# Redesigning a minibinder against a DUF1934 domain-containing protein

The target is a DUF1934 domain-containing protein from Ruminococcus sp.

Target sequence: MKENVIIRMFSVQYENGEKTESELLTEGFFRKKGNLVNISYSDTEATGFEGSETSVTVRKDEYASIIRKGTSNSNLILERDKKHHCYYSTPFGGMNIGIFTHAIRNELTDDGGTLYMKYTVDINSAFVSDNEIELTITPKI

Starting binder sequence: SKKEEVREKIEEILEILSDPSKDFSRSLIRKLEDFAKRILDPDKAAKVIVALTIIGLNVYAGLRFALRVLAEEFGIEFPLDFRRRRRR

Folding the sequences together gives this model.
Amino acid sequence: MKENVIIRMFSVQYENGEKTESELLTEGFFRKKGNLVNISYSDTEATGFEGSETSVTVRKDEYASIIRKGTSNSNLILERDKKHHCYYSTPFGGMNIGIFTHAIRNELTDDGGTLYMKYTVDINSAFVSDNEIELTITPKI
Amino acid sequence: SKKEEVREKIEEILEILSDPSKDFSRSLIRKLEDFAKRILDPDKAAKVIVALTIIGLNVYAGLRFALRVLAEEFGIEFPLDFRRRRRR
């Protein structure tokens, strides 16, 4: 199956007044059916997860998931104004990852557009970062 | 010393982060994870490894967290603000 979109991934992370920005472009797949949107792409060395595939699913402005499978595995659940937890087992014990989602703004149409997500991550209730992600989806010609 | 070894690791990572033409390959990330396992106590090492795996669409938030943990644990002061842009 051939990629049908260009995905611009803009991310910002904040911690103690310090800021990290990144911007990446890649090719991928975009599907919209009703209120459900799926965006997927192969990770590269530029994302740091080469050998993985990432899938972002969004429903309205209410819910999103970011699932990565392959050489790196992750499952983030974002629900507007709510906190989700996932548990990771490590050789050193279990870690509870908290994701509180402040905003989801889904401006994706059949022709692409933008998706914005803002969330806070903690590990065992210890703050890690405030995160903003903006995906810009443009059809390939 | 451990402190000097950590300083050298932090400088290595910052050098790569400051060059938008360079990437953090899987092998480099794995080496950082192995370094963290060796140099940090188990609780901190586990947090670093998880952060490198699960935060966001790319590894940079986890890298920032890893650098902070290393720098604070060993009393090393480095600027931690950085910007990465890759187009093409």

Every structure and binding outcome described here is computed; none has been measured at the bench.

## 1. A45Q

A45 sits on helix 3 of the binder, where its small side chain only grazes the target's F92. The swap puts a longer, polar glutamine there.

Entry for the A45Q variant of this binder. Predicted verdict: impaired binder. The starting design remains the template. Q45 now rests against F92, but elsewhere the binder's R64 loses its salt bridge with E15 and D23 its contact with E45. A polar amide is probably a poor partner for an aromatic ring.

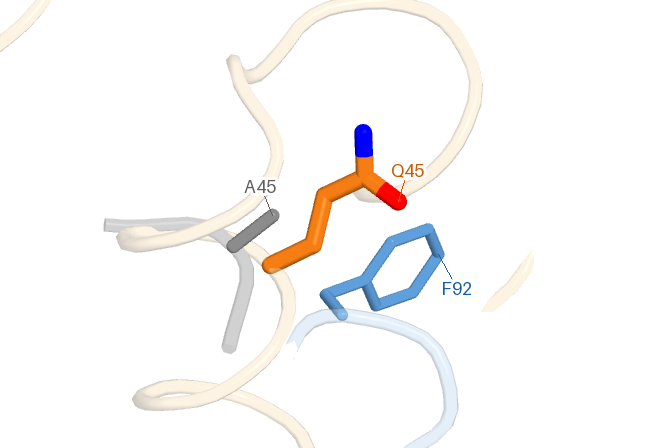
Close-up of A45Q, with the old side chain in gray, the new one in orange and the target's F92 in blue. Here and below, any dashes link polar atoms that lie close in one sampled model; the text follows the consensus of the predictions, so the two can differ.

## 2. R88N

R88 is the binder's last residue, in a loose tail with no lasting contact to the target. The swap trades its positive charge for a small polar amide.

Under R88N, binding to the target is predicted to be unaffected, and the template stays as it was. N88 finds no lasting partner either. A side chain that touches nothing probably has little to lose.

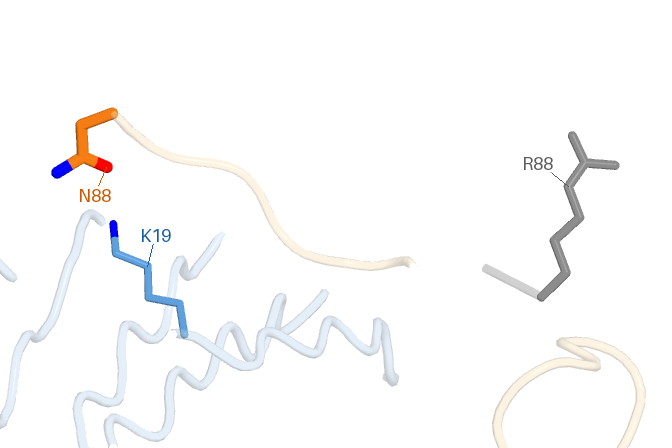
Close-up of R88N, with the old binder laid onto the new pose and the target's K19 drawn.

## 3. A45F, V50M, V59H

Three positions change together. On helix 3, A45 grazes F92, while V50 nestles among the target's Y88, M95, I97 and I123. On helix 4, V59 pairs backbone to backbone with T47 and lies against G48 and F49.

Against the target, this trio makes for a far worse binder, by prediction, and the template is kept. The model cannot place the complex reliably, so there are no new contacts to interpret. All three swaps add bulk, which may be hard to accommodate, but nothing here separates their effects.

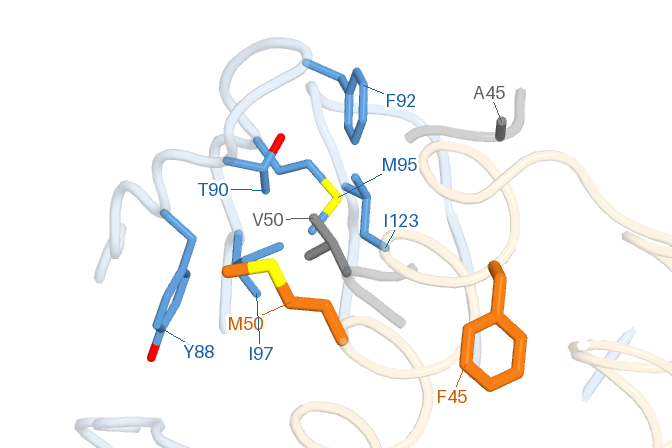
Close-up of A45F and V50M, with the target's Y88, T90, F92, M95, I97 and I123.

## 4. L57Y, L80N, R85Y

L57, in the loop before helix 4, fills a greasy patch made by the target's M9, I66, I133 and L135. L80 leans on E18 from another loop, and R85, on the binder's C-terminal strand, forms a salt bridge with E23.

Following these swaps, the modelled binder–target complex shows badly impaired binding, so the template does not change. Once more the pose is too uncertain to read. Losing the positive charge opposite E23 probably hurts, though the other two swaps may matter as much.

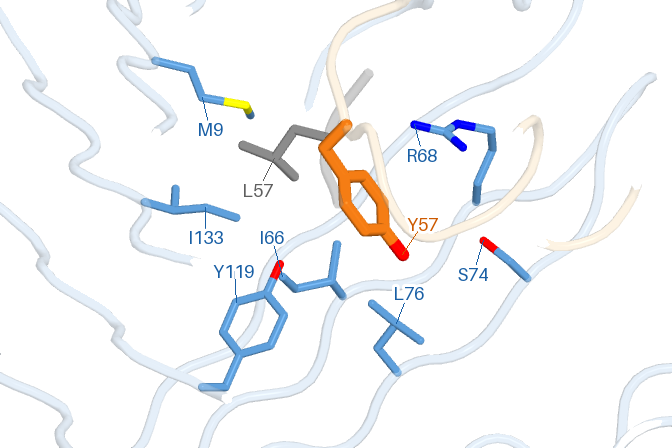
Close-up of L57Y, with the target's M9, I66, R68, S74, L76, Y119 and I133.

## 5. P42M, T53Q, D81W

P42, on helix 3, covers F92. T53, near the end of that helix, offers a backbone hydrogen bond to R68. D81, in a loop, hydrogen-bonds to the backbone of K19 but lies close to E18, a like charge.

With these three swaps, the hold of the binder on the target is predicted to be unchanged; the template stands. M42 still covers F92, the backbone of Q53 bonds to both R68 and S72, and W81 lies against E18 and K19. D81W removes a repulsion along with a hydrogen bond, and the two may roughly cancel.

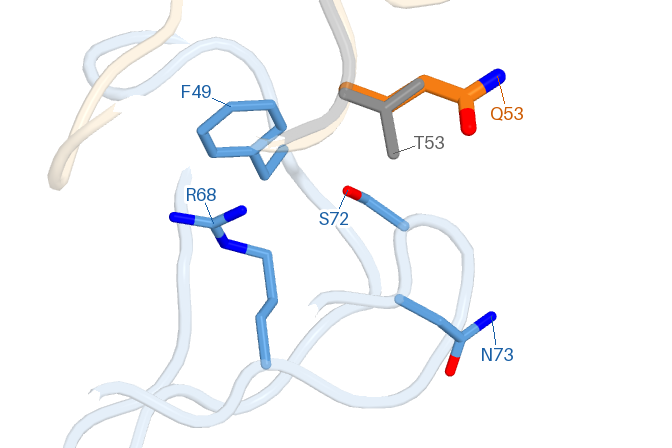
Close-up of T53Q, with the target's F49, R68, S72 and N73.

## 6. F65L, F82M, R87Q

F65, on helix 4, packs against V128. F82, in the loop leading to the C-terminal strand, covers T20 and pairs through its backbone with E21. R87, near the tail, lies over L25.

Checked in silico, the F65L, F82M, R87Q combination looks like a wash, and none of it is carried forward. L65 turns up against E15 instead of V128, while M82 and Q87 make only glancing contact with E21 and L25. The binder's F24 gains backbone pairing with E45, which may offset those losses.

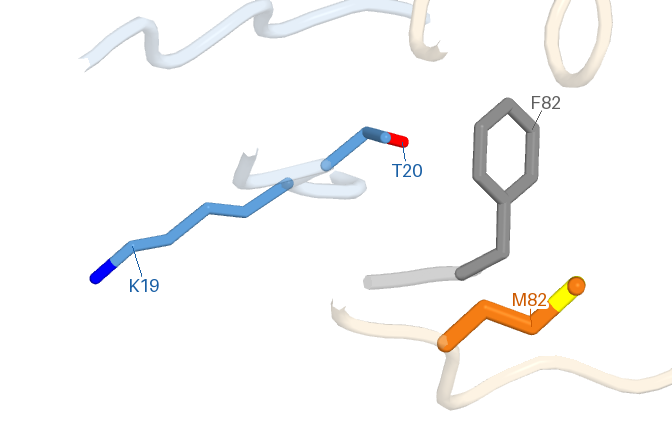
Close-up of F82M, with the target's K19 and T20.

## 7. I49T, R83K, R86L

I49, on helix 3, just reaches F92. R83 and R86 are on the C-terminal strand: the first forms a salt bridge with E21, the second pairs by backbone with E23 and covers L24 and A46.

Entry for the I49T, R83K, R86L variant of this binder. Predicted verdict: equivalent binder. The template is retained. T49 touches nothing for long and K83 only skims E21, yet L86 keeps both the backbone pairing and its contact with L24. That the strand pairing survives may explain why so little changes.

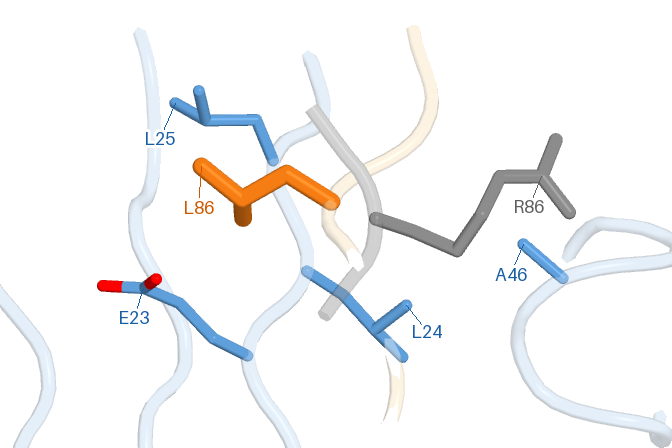
Close-up of R86L, with the target's E23, L24, L25 and A46.

## 8. D23P, L52D, R86L

D23, in a loop, sits against E45 despite the matching charge. L52, on helix 3, grazes F49. R86 pairs with E23 and covers L24 and A46, as before.

Under these swaps, binding to the target is predicted to be worse, and the template is unchanged. P23 scarcely meets E45, D52 presses on F49, and L86 keeps all but its charge. V50 also loses I97 and I123. Since R86L was tolerated in the previous design, suspicion shifts to the other two; a charged group against F49's ring is an unpromising match, though no variant isolates it.

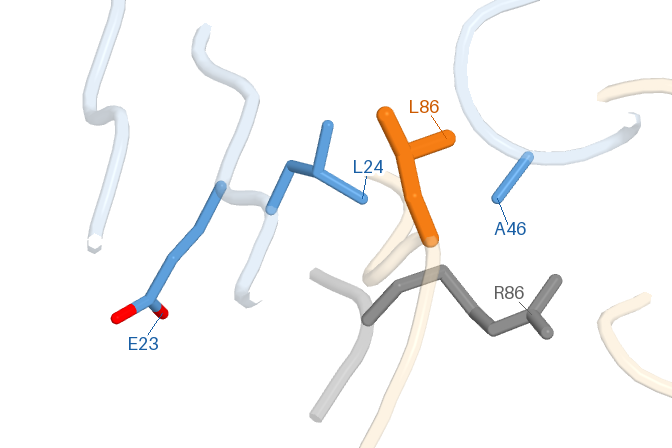
Close-up of R86L, with the target's E23, L24 and A46.

## 9. I54M, F65V, R86H

I54, in the loop after helix 3, fits among S74, Y88 and I97. F65 covers V128, and R86 holds its place on the strand beside E23.

Against the target, this combination makes for an unchanged binder in the computed ranking, and the template carries on. M54 keeps S74 and Y88 but drops I97, V65 stays on V128, and H86 retains every contact R86 had. Positions 54 and 65 both remain nonpolar, which probably preserves most of the packing.

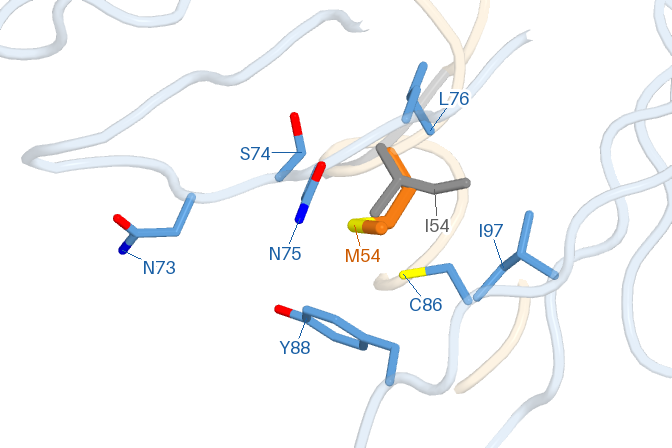
Close-up of I54M, with the target's N73, S74, N75, L76, C86, Y88 and I97.

## 10. I54Y, R64Q, F78A

I54 fits among S74, Y88 and I97. R64, on helix 4, forms salt bridges with E15 and E18 and hydrogen-bonds to T20. F78, in a loop, has no lasting contact with the target.

Following these swaps, the modelled binder–target complex shows improved binding. All three are carried forward in a new template. Y54 keeps the same three neighbors, Q64 exchanges its salt bridges for hydrogen bonds to Q13 and T20, and A78 still touches nothing. An aromatic ring beside Y88 is a plausible source of the gain, but the swaps are not tested apart.

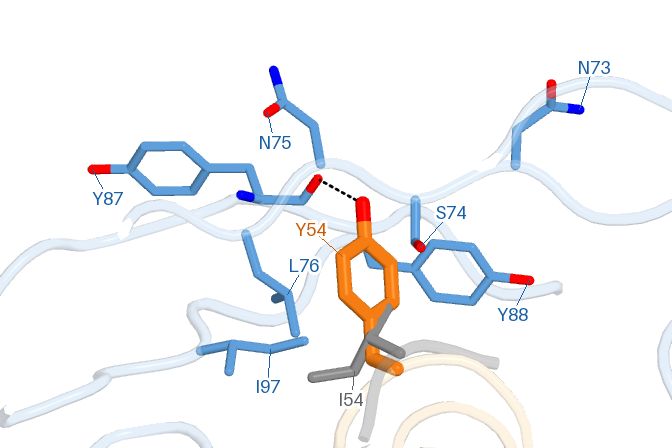
Close-up of I54Y, with the target's N73, S74, N75, L76, Y87, Y88 and I97.

## 11. P42V, R83L, R86K

In the new template, P42 still covers F92 and R83 still forms its salt bridge with E21. R86 now pairs by backbone with both E23 and L25 and lies over L24.

With these swaps, the hold of the binder on the target is predicted to loosen severely, so the template stays put. V42 remains on F92, L83 only skims K19, T20 and E21, and K86 forms a salt bridge with E23 but loses the backbone pairing. Removing the positive charge facing E21 is a likely contributor, as is the lost pairing; the data cannot divide the blame.

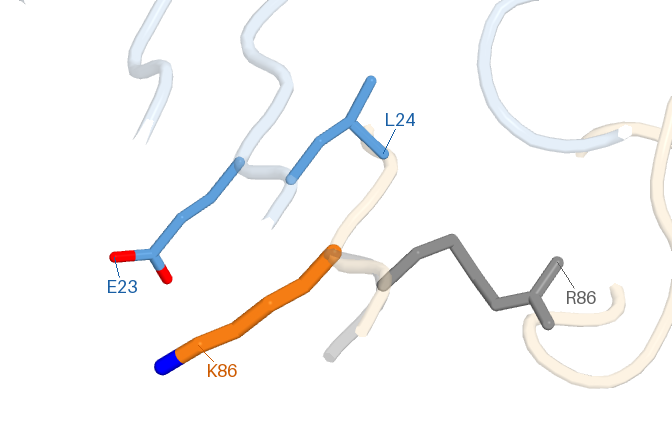
Close-up of R86K, with the target's E23 and L24.

## 12. K47W, L80N, R86W

K47, on helix 3, lays its chain over M95 and I123. L80 leans on E18, and R86 pairs with E23 and L25 on the strand.

Checked in silico, the K47W, L80N, R86W combination looks like a steep binder downgrade, and the template is kept. W47 sits on M95 and A126, N80 scarcely meets E18, and W86 keeps its pairing with E23 but not L25. Uncharged residues at 86 were tolerated in earlier designs, so bulk may be the larger problem there, if 86 is to blame at all.

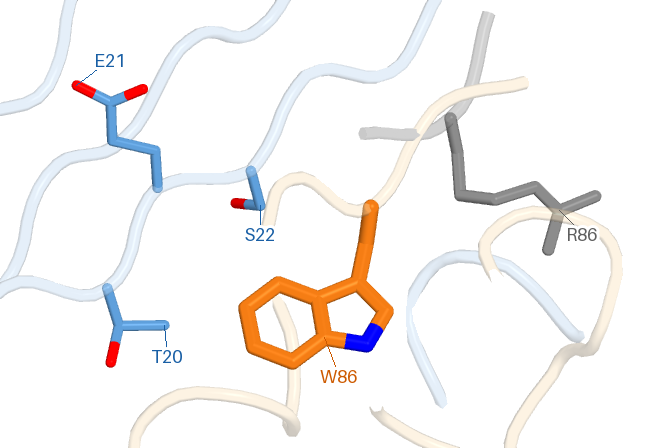
Close-up of R86W, with the old binder laid onto the new pose and the target's T20, E21 and S22 drawn.

## 13. A46I

A46, on helix 3, tucks against T90, F92 and M95. This single swap gives it a larger, still greasy side chain.

Entry for the A46I variant of this binder. Predicted verdict: impaired binder. The template is unchanged. I46 keeps F92 and M95 but loses T90, and neighboring A45 comes away from F92. The character of the side chain is the same, so its extra size is the likely trouble.

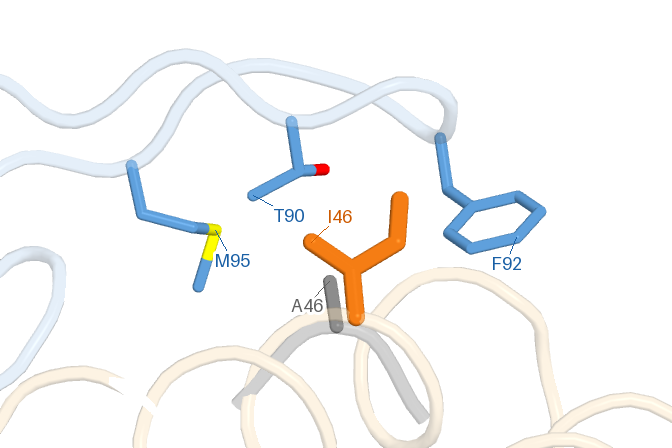
Close-up of A46I, with the target's T90, F92 and M95.

## 14. L57P

L57, in the loop before helix 4, packs against M9, I66 and I133. Proline is more compact but also nonpolar.

Under L57P, binding to the target is predicted to be better, and the swap joins the template. P57 keeps M9 and I133 and gives up I66. Nearby, N58 gains a hydrogen bond to S11 and Y60 settles on S22, while helix 3 loses a few contacts. A smaller nonpolar group seems to suit this patch, perhaps by letting its neighbors settle.

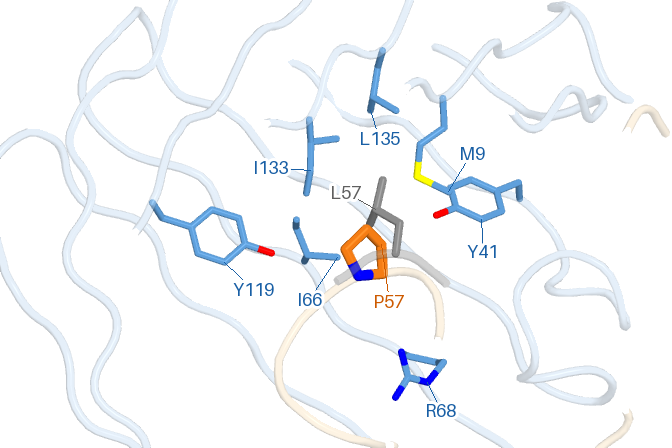
Close-up of L57P, with the target's M9, Y41, I66, R68, Y119, I133 and L135.

## 15. F65Y, R83K, R88N

F65 covers V128 and makes a backbone hydrogen bond to E15. R83 forms its salt bridge with E21, and R88, now in contact with the target, lies against T26 and T44.

Against the target, this trio makes for an unchanged binder, as modelled, and the template holds. Y65 stays on V128 but loses the backbone bond, and K83 rests on E21. N88 pairs by backbone with L25 and hydrogen-bonds to T26 and T44. N58, however, loses its bond to S11, so gains at the tail may be paid for elsewhere.

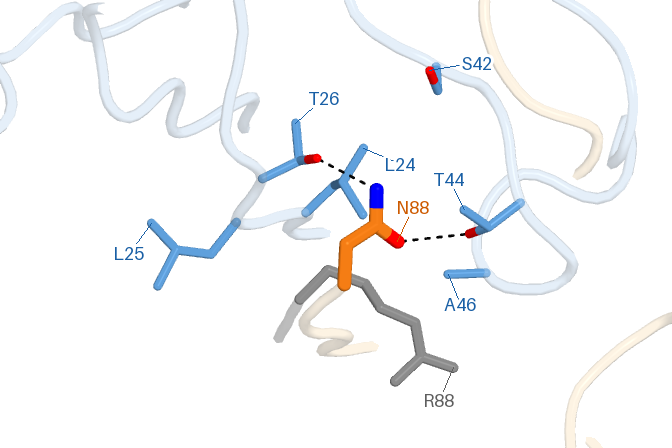
Close-up of R88N, with the target's L24, L25, T26, S42, T44 and A46.

## 16. P42N, D43E, R88N

P42 covers F92, its neighbor D43 brushes M95, and R88 lies against T26 and T44.

Following these swaps, the binder–target complex is predicted to show impaired binding, and the template is not altered. N42 still touches F92, E43 still brushes M95, and N88 makes its new hydrogen bonds at the tail. Meanwhile N58 loses S11 and G56 its backbone bond to R68. Polar N42 is probably a weaker cover for an aromatic ring, though the contacts do not settle it.

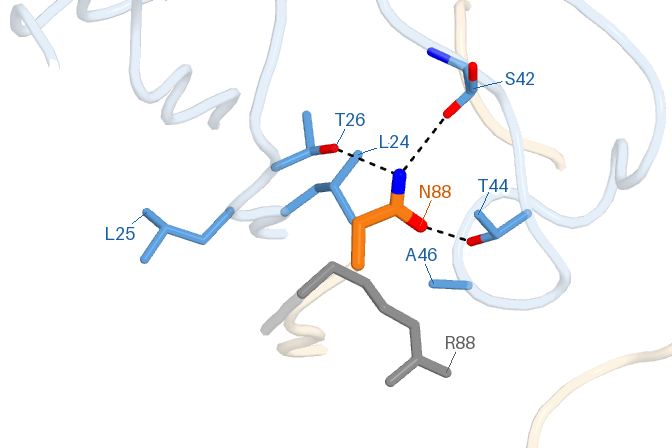
Close-up of R88N, with the target's L24, L25, T26, S42, T44 and A46.

## 17. T53N, A61M, R84K

T53 offers its backbone hydrogen bond to R68. A61, on helix 4, touches only Q13. R84, on the C-terminal strand, pairs by backbone with E21 and E23 and lies over S22.

With these swaps, the hold of the binder on the target is expected to tighten, and all three enter the template. N53 and K84 reproduce the old contacts. M61 reaches much further, to S11, Q13, N131 and I133, and adds a backbone hydrogen bond to Q13. Its larger nonpolar surface is the likeliest source of the gain, though it is never tested alone.

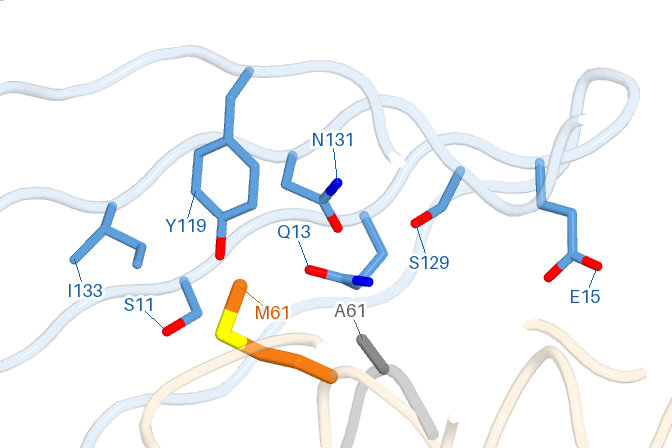
Close-up of A61M, with the target's S11, Q13, E15, Y119, S129, N131 and I133.

## 18. F65Y

F65 lies against V128 from helix 4. Here tyrosine is tried at this position by itself.

Checked in silico, F65Y looks like a wash, and the template keeps its phenylalanine. Y65 makes the same contact with V128. The aromatic ring is retained, and the added hydroxyl appears to bring neither benefit nor cost.

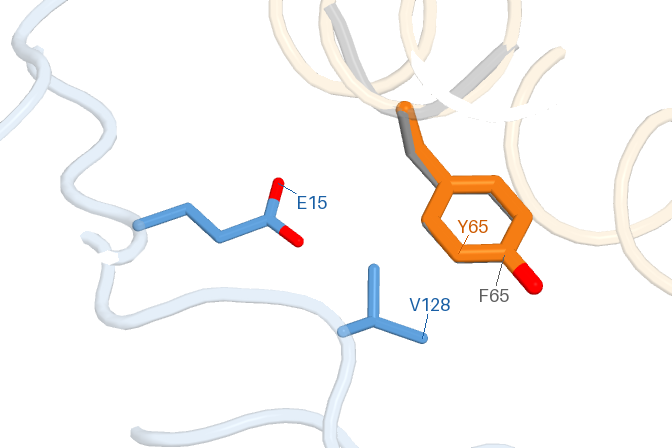
Close-up of F65Y, with the target's E15 and V128.

## The best design

The overall best is the template from design 17, carrying I54Y, R64Q, F78A, L57P, T53N, A61M and R84K. It is predicted to bind far better than the starting design.

Best binder sequence: SKKEEVREKIEEILEILSDPSKDFSRSLIRKLEDFAKRILDPDKAAKVIVALNYIGPNVYMGLQFALRVLAEEFGIEAPLDFRKRRRR

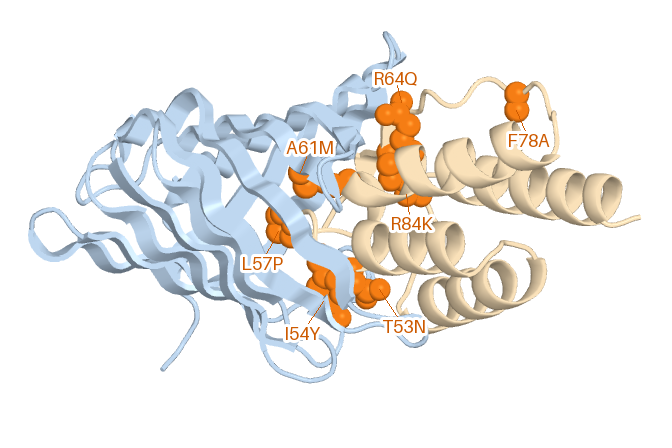
The whole final complex, with the target in pale blue, the binder in pale orange and the side chains that differ from the start as orange spheres.

## What this target wants from a binder

The predictions favor a helix 3 that lies closely on F92 and M95. Positions 45 and 46 do best as small alanines: glutamine at 45 and isoleucine at 46 each cost binding on their own. Position 42 should probably stay nonpolar.

Around M9 and I133, the predictions favor a compact nonpolar residue at 57, where proline helps by itself. A long nonpolar side chain at 61 and an aromatic one at 54 are promising, but each arrived with other swaps. Position 65 needs only to cover V128; phenylalanine and tyrosine serve equally well.

The target's acidic strand, with E15, E18, E21 and E23, suits a positively charged partner. R68 and R85 supply salt bridges, and lysine is tolerated at 83 and 84. Not every charge is needed, since the best design has glutamine at 64. At 86, backbone pairing with E23 seems to matter more than the side chain, although tryptophan is a risk.

What to avoid, on these predictions, is polarity against F92, bulk at 46 and probably the loss of positive charge at 83 or 85. Asparagine at 80 and aspartate at 52 are also doubtful, though both were seen only in combinations.